# Minibinder substitutions against a Devosia RelE/ParE family toxin

The target was a RelE/ParE family toxin of a type II toxin-antitoxin system from an unclassified Devosia. The sequence used may represent one domain of the protein.

Target sequence: MPLSVRHTNAARRDLRSIWSFIASDNPTAADGQMRRIAESVRHLASTPQMGRARDDLAPRLRSFPIGRYLVFFDFDATTLRVVRVIDSARHISSETFD

The site was mostly helical. It combined nonpolar target residues (L15, W19, A23, P27, M34, A38) with arginines (R12, R16, R35, R42), the acids D31 and E39, polar S20 and T28, and H7 on a strand. The binder was a helical miniprotein of 79 residues.

Starting binder: MKKKIKKKEEIEEVLIEIYADWLDDFSEESKKNGKLSKENKALLEIMLEQFESEYAELLKKGSEPAKKFVKKFEELLKQ

Computed backbone of the complex, before any changes:
Amino acid sequence: MPLSVRHTNAARRDLRSIWSFIASDNPTAADGQMRRIAESVRHLASTPQMGRARDDLAPRLRSFPIGRYLVFFDFDATTLRVVRVIDSARHISSETFD
Amino acid sequence: MKKKIKKKEEIEEVLIEIYADWLDDFSEESKKNGKLSKENKALLEIMLEQFESEYAELLKKGSEPAKKFVKKFEELLKQ
């Protein structure tokens, strides 16, 4: 059975920022980007090992690329938790996940 | 075929729940400042238009996330 998906408050704020940036110019494209992210997260919930281990940034953290963004997540036996969704061009360090 | 449609609806319901949570943020801003900023009001209008154009079928089908979104939007307008 696929893991249940949850989003941290930080991940929800990341998603809002992504949506707002795109929607100011192209609302349809903003919704489309949200759909792409949600679809990829659903796939990760079925096979979370697809994510690249990022223990260098935080314990049990994994990342998965979706276009220009990286989805950062962790998981347990029942739940996949989306921690952040960040433009891959940004500087990312362990402080991002404190 | 039925699996593909079910997956699409599941994704749309997740998105609507996320959009509905953002309405809580707009409501907090309105209460704190007495009004929404010009920027956030414009974003809210875009969100409503997107909901009406792309998610109305979920509401017709009785989707609980879609009903929640509409309820929160109506409550925000009364502020």

All structures and changes in binding described here were computed, and none was measured. Each design was made by substituting binder residues in the best design so far.

## Design 1: A66F

A66F made a far poorer predicted binder than the starting sequence. Position 66, in the binder's third helix, had no stable target contact with either side chain. Elsewhere, binder Y19 lost its contact with target M34, binder Y55 lost its hydrogen bond to target D31, and binder Q50 switched from the backbone of target P27 to D31. The bulky ring may have shifted the binder's helices, disturbing the interface indirectly.

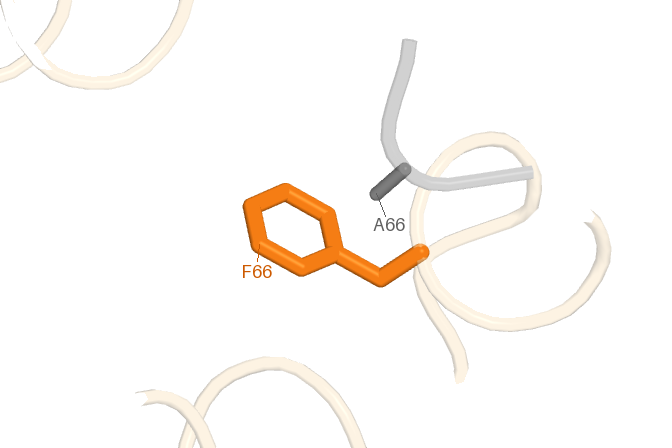
A66F, with the old side chain gray and the new one orange; target residues are blue in close-ups, but none is near enough to appear here. The close-ups each come from a single predicted structure, whose polar contacts are dashed; the description keeps to bonds found in a majority of the models.

## Design 2: F26S

The calculation strongly disfavored F26S. In the first helix, F26 had rested against target R16, whereas the serine variant could not be placed reliably on the target. A small polar side chain may have supplied too little nonpolar surface here.

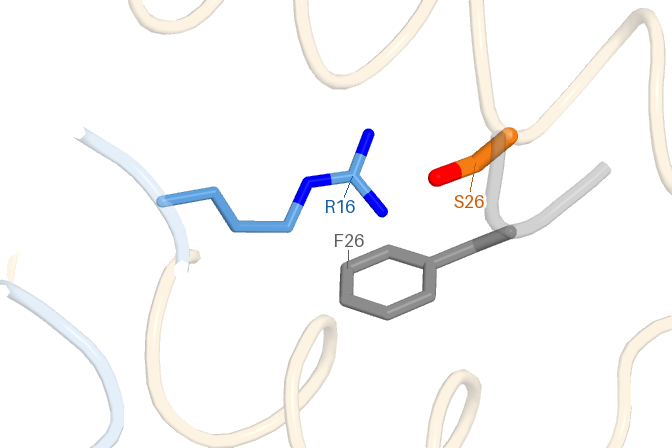
F26S, shown with target R16.

## Design 3: L15H

L15H ranked far worse than the start. This first-helix leucine had lain against target M34, R35 and A38. Histidine instead touched target D31 and hydrogen-bonded to it, while binder Y55 lost its own bond to D31 and binder Y19 left target M34. A polar ring was probably a poor replacement for leucine on this largely nonpolar patch.

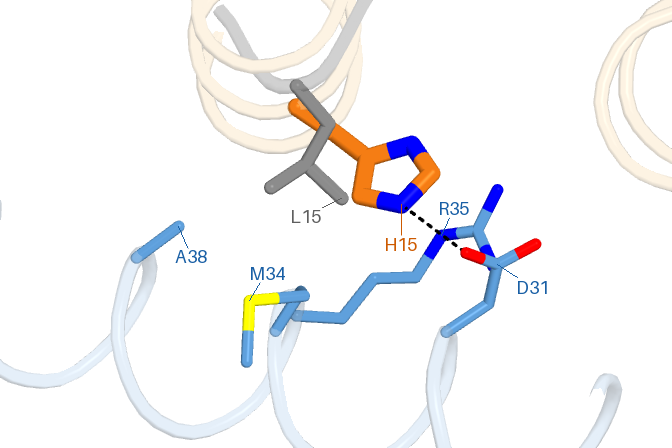
Binder L15H, with target D31, M34, R35 and A38.

## Design 4: Y19F

Y19F was predicted to be deleterious, though less so than the preceding substitutions. The first-helix tyrosine had donated a hydrogen bond to target D31 and contacted M34. Phenylalanine, which lacks the hydroxyl, lay against target W19 instead. Binder Q50 gained a bond to D31, but this apparently did not make up for the tyrosine's.

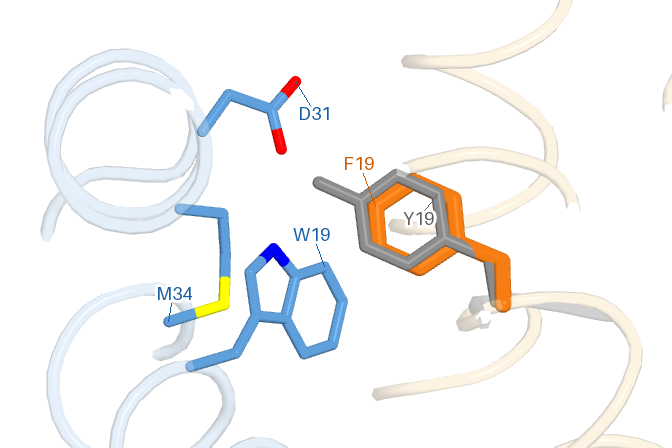
Binder Y19F, with target W19, D31 and M34.

## Design 5: D25M

With D25M, the design became a much poorer predicted binder. D25, in the first helix, had formed a salt bridge with target R16, and no dependable binding arrangement emerged for methionine. Leaving that arginine without an acidic partner was a plausible cause.

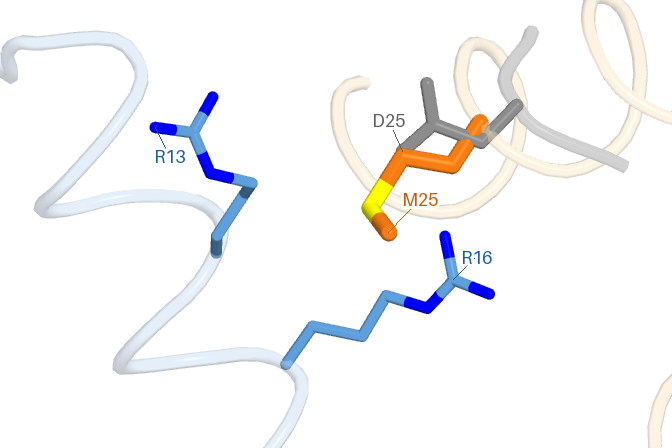
D25M, with the variant laid onto the earlier design's pose beside target R13 and R16.

## Design 6: I46E

I46E was heavily disfavored by the calculation. From the second helix, I46 had nestled against target W19, A23 and P27, but the glutamate variant's placement was uncertain. Burying a carboxylate among these nonpolar residues would be expected to cost hydration with no opposite charge in return.

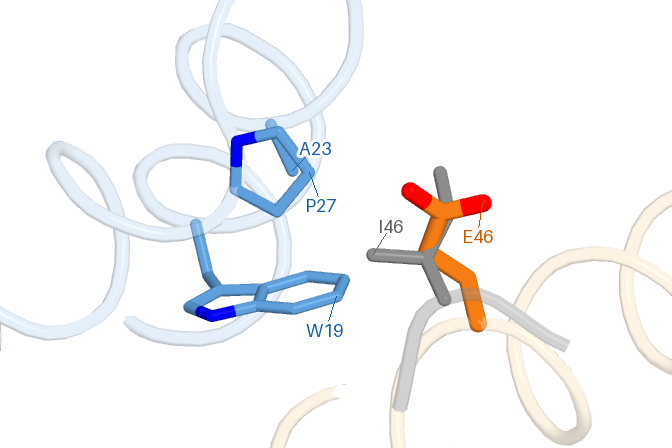
I46E, with target W19, A23 and P27.

## Design 7: L15I, F26K and E54L

Together, L15I, F26K and E54L ranked far worse than the start. Binder L15 had contacted target M34, R35 and A38, and binder F26 had contacted target R16. E54, in the second helix, had paired with target R35 while lying near the like-charged D31. The variant had no reliable bound model. Lysine near R16 might have been repelled, but the three effects could not be separated.

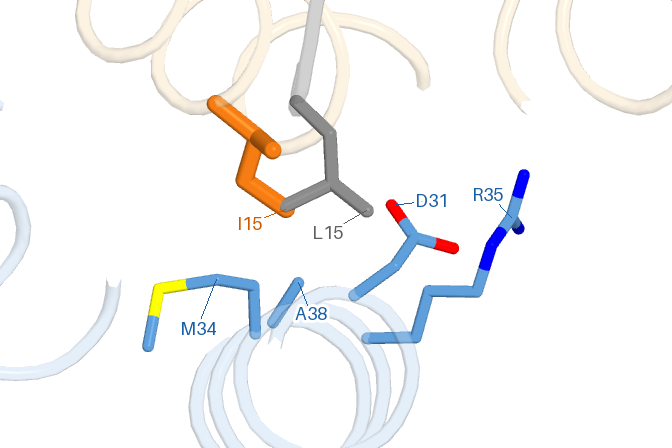
Binder L15I, with target D31, M34, R35 and A38.

## Design 8: I11K, D25S and E54D

The combination of I11K, D25S and E54D was predicted to be highly deleterious. I11, in the first helix, had fitted against target A38, E39 and R42, while D25 and E54 had paired with target R16 and R35. The binder now sat differently, with K11 near the like-charged target R68, S25 without a lasting contact, and D54 paired with target R36. Losing a nonpolar anchor and a partner for R16 may have undermined the original arrangement.

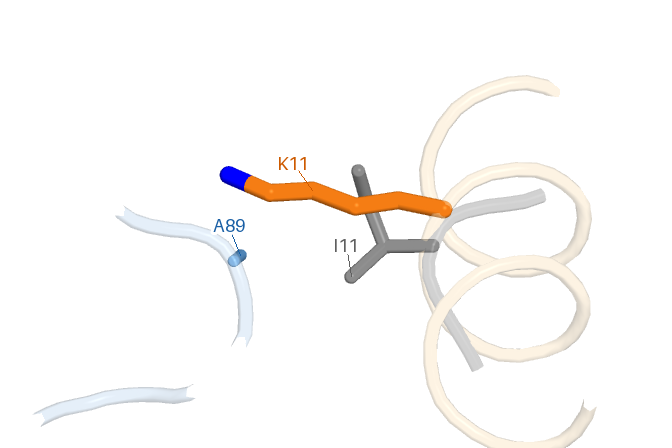
I11K, with the old binder laid onto the new pose and target A89 drawn.

## Design 9: E10W, I11F and L15W

E10W, I11F and L15W produced a far poorer predicted binder, so the starting sequence remained the best design so far. E10 had formed a salt bridge with target R42, and the two aliphatic residues had covered the target helix from M34 to R42. The variant could not be positioned with confidence. Three large rings on neighboring turns may have crowded the interface, besides removing the acid.

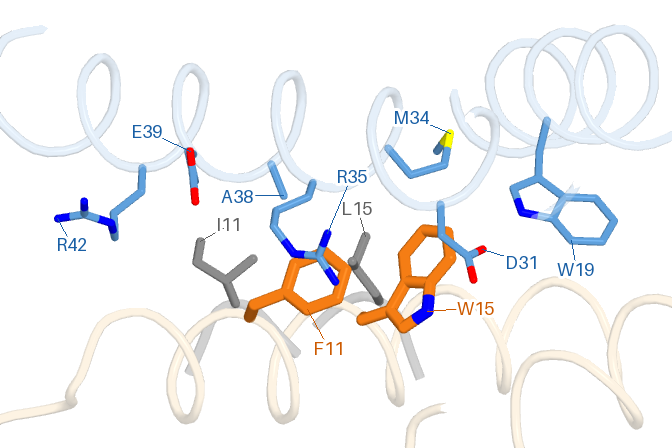
Binder L15W and I11F, with target W19, D31, M34, R35, A38, E39 and R42.

## Design 10: F26I, E54Y and A56S

F26I, E54Y and A56S together ranked far better than the start. I26 only grazed target R16, which now paired with binder E29 instead of D25. Y54 hydrogen-bonded to target T28, giving up the glutamate's salt bridge with target R35 but also removing a negative charge near D31. Position 56, in the second helix, had no stable target contact before or after. Binder Q50 moved from target P27 to a hydrogen bond with target W19.

Relief of charge repulsion may have helped, although no substitution was tested alone. All three were carried forward in the new best design so far.

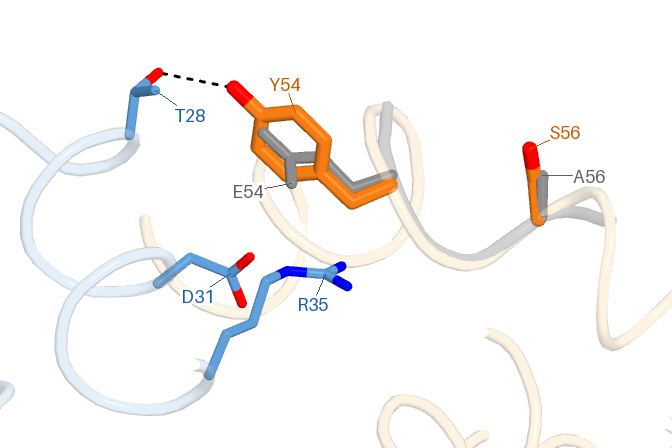
E54Y and A56S, with target T28, D31 and R35.

## Design 11: V14T, I26L and Y55F

The set V14T, I26L and Y55F was strongly disfavored relative to design 10. V14, in the first helix, and I26 had lightly touched target A38 and R16, respectively. Y55, in the second helix, had hydrogen-bonded to target D31 and R35. None of the replacements held a target contact, and binder N40 and Q50 lost their bonds to target R16 and W19. The missing tyrosine hydroxyl was a plausible contributor, but its effect was not isolated.

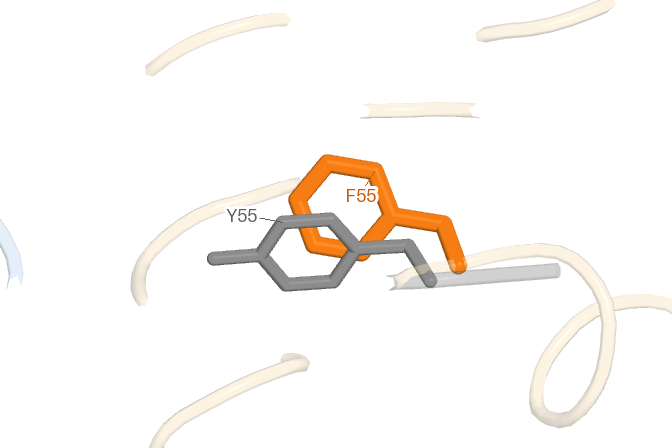
Y55F, with the old binder laid onto the new pose and no target residue near enough to draw.

## Design 12: I18F

I18F gave a better predicted binder than design 10. In the first helix, isoleucine had contacted target H7 and M34; phenylalanine kept both and also reached target L15. Binder V14, L15 and Y19 gained contacts with target A38, D31 and W19, respectively. In exchange, binder L15 left target R35 and A38, and binder E12 lost its salt bridge to R35. The ring probably filled the nonpolar patch more completely. I18F was kept, making this the best design so far.

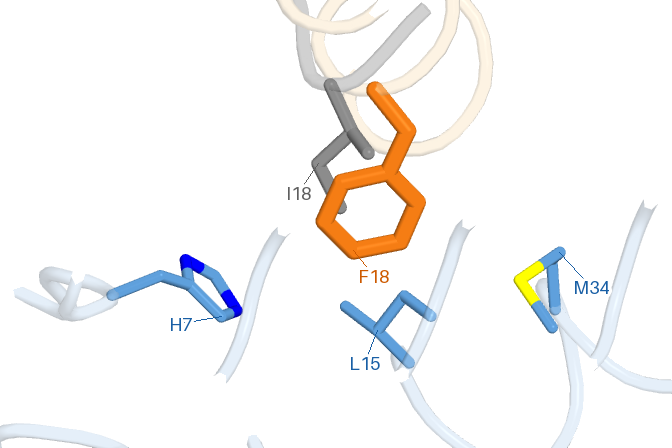
I18F, with target H7, L15 and M34.

## Design 13: I11V, V14K and I46A

Combining I11V, V14K and I46A gave a design that ranked far worse than design 12. V11 retained target R35 and E39 but lost A38 and R42. K14 only brushed target A38, where valine had sat closely, and A46 kept target W19 and P27 but lost A23. Thinner nonpolar contact along both binder helices was a likely explanation, with each substitution's share unknown.

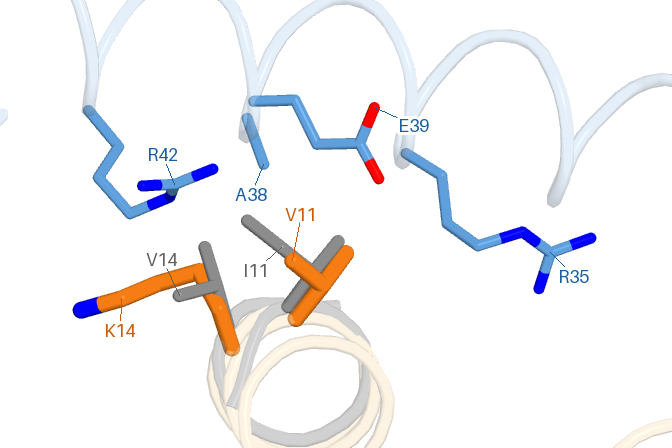
I11V and V14K, with target R35, A38, E39 and R42.

## Design 14: V14A

On its own, V14A was predicted to be strongly deleterious. Alanine did not maintain valine's contact with target A38, and binder W22 lost its hydrogen bond to the backbone of target R12. Valine's two methyl groups may have helped seat the first helix.

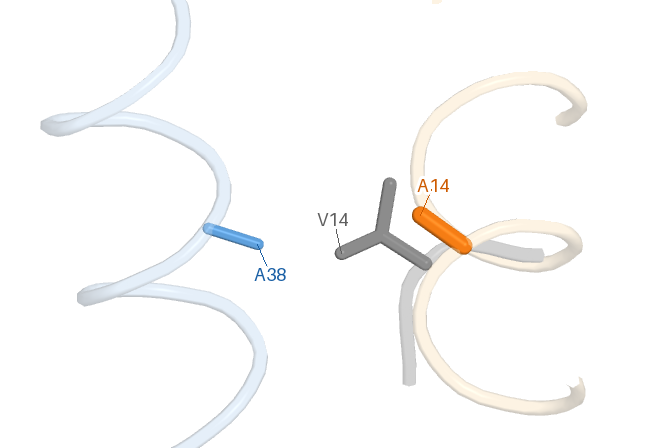
V14A, shown with target A38.

## Design 15: F18L

F18L yielded a much poorer predicted binder than design 12. Leucine still reached target L15, but lost H7 and M34. Binder V14 and L43 also parted from target A38 and S20. Restored interactions, including binder E12 with target R35 and binder Y54 with target T28, apparently did not compensate, suggesting that coverage of the whole patch mattered more.

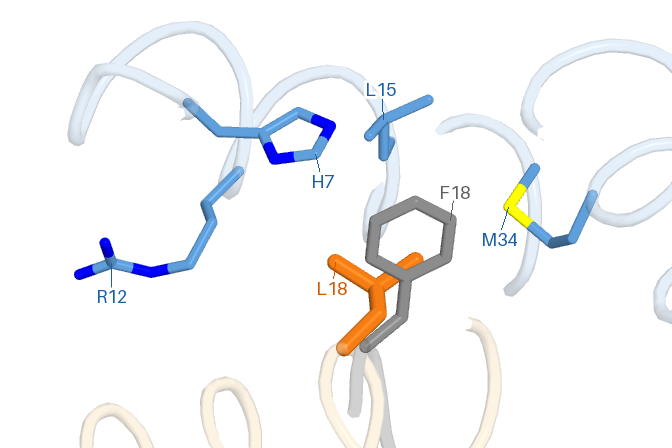
F18L, with target H7, R12, L15 and M34.

## Design 16: K7E

K7E was predicted to be roughly neutral and was not carried forward. K7, early in the first helix, had made a backbone hydrogen bond with target R42, whereas glutamate only skimmed that arginine. No salt bridge formed, which may explain why reversing the charge brought no gain.

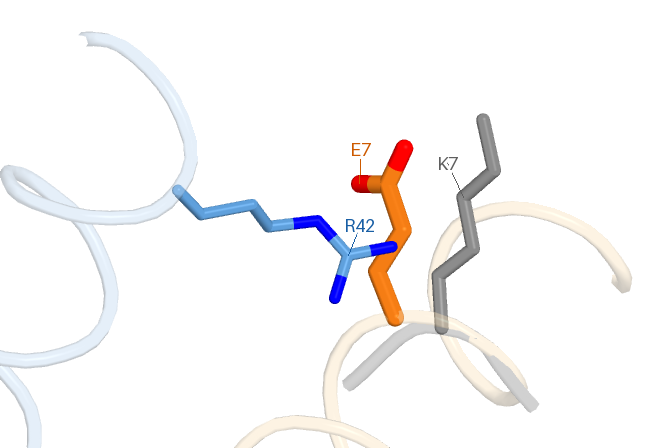
K7E, shown with target R42.

## The resulting binder

Design 12 was the best overall, carrying I18F, F26I, E54Y and A56S. It ranked far better than the start, and its interface was predicted with confidence.

Final binder: MKKKIKKKEEIEEVLIEFYADWLDDISEESKKNGKLSKENKALLEIMLEQFESYYSELLKKGSEPAKKFVKKFEELLKQ

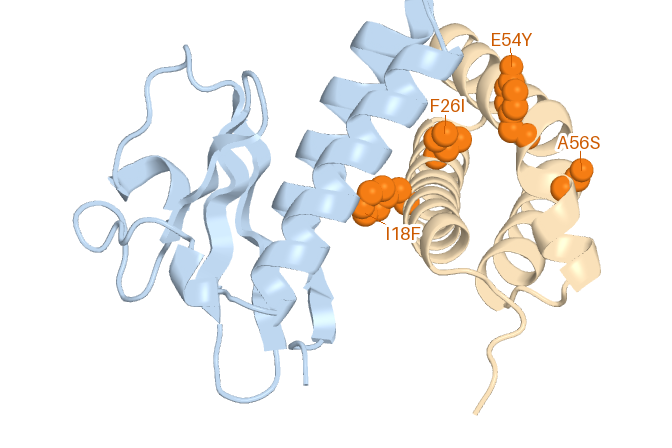
The whole final complex, with the target pale blue, the binder pale orange and the side chains that differ from the start as orange spheres.

## What the predictions favored for this target

The predictions favored a nonpolar stripe on the binder's first helix. I11, V14 and L15 followed the target helix from D31 to R42, and F18 spanned target H7, L15 and M34, outranking both isoleucine and leucine. Binder W22, L43, I46 and M47 gathered around target W19, although only I46 among them was varied.

Polar partners bordered this stripe. Binder Y19 and Y55 hydrogen-bonded to target D31, with the hydroxyl's value tested separately only at position 19. Binder E10, D21 and E29 paired with target R42, R12 and R16. I26, Y54 and S56 were favored as a group, but none was a firm contact in the final interface, so the contacts left their benefit largely unexplained.

The calculations argued against small, polar or charged replacements in the nonpolar contacts, several large rings at once at positions 10, 11 and 15, removal of the acid paired with target R16, and phenylalanine at position 66. They favored medium aliphatic side chains at binder positions 11, 14, 15 and 46, an aromatic ring at 18, and tyrosine hydroxyls facing target D31.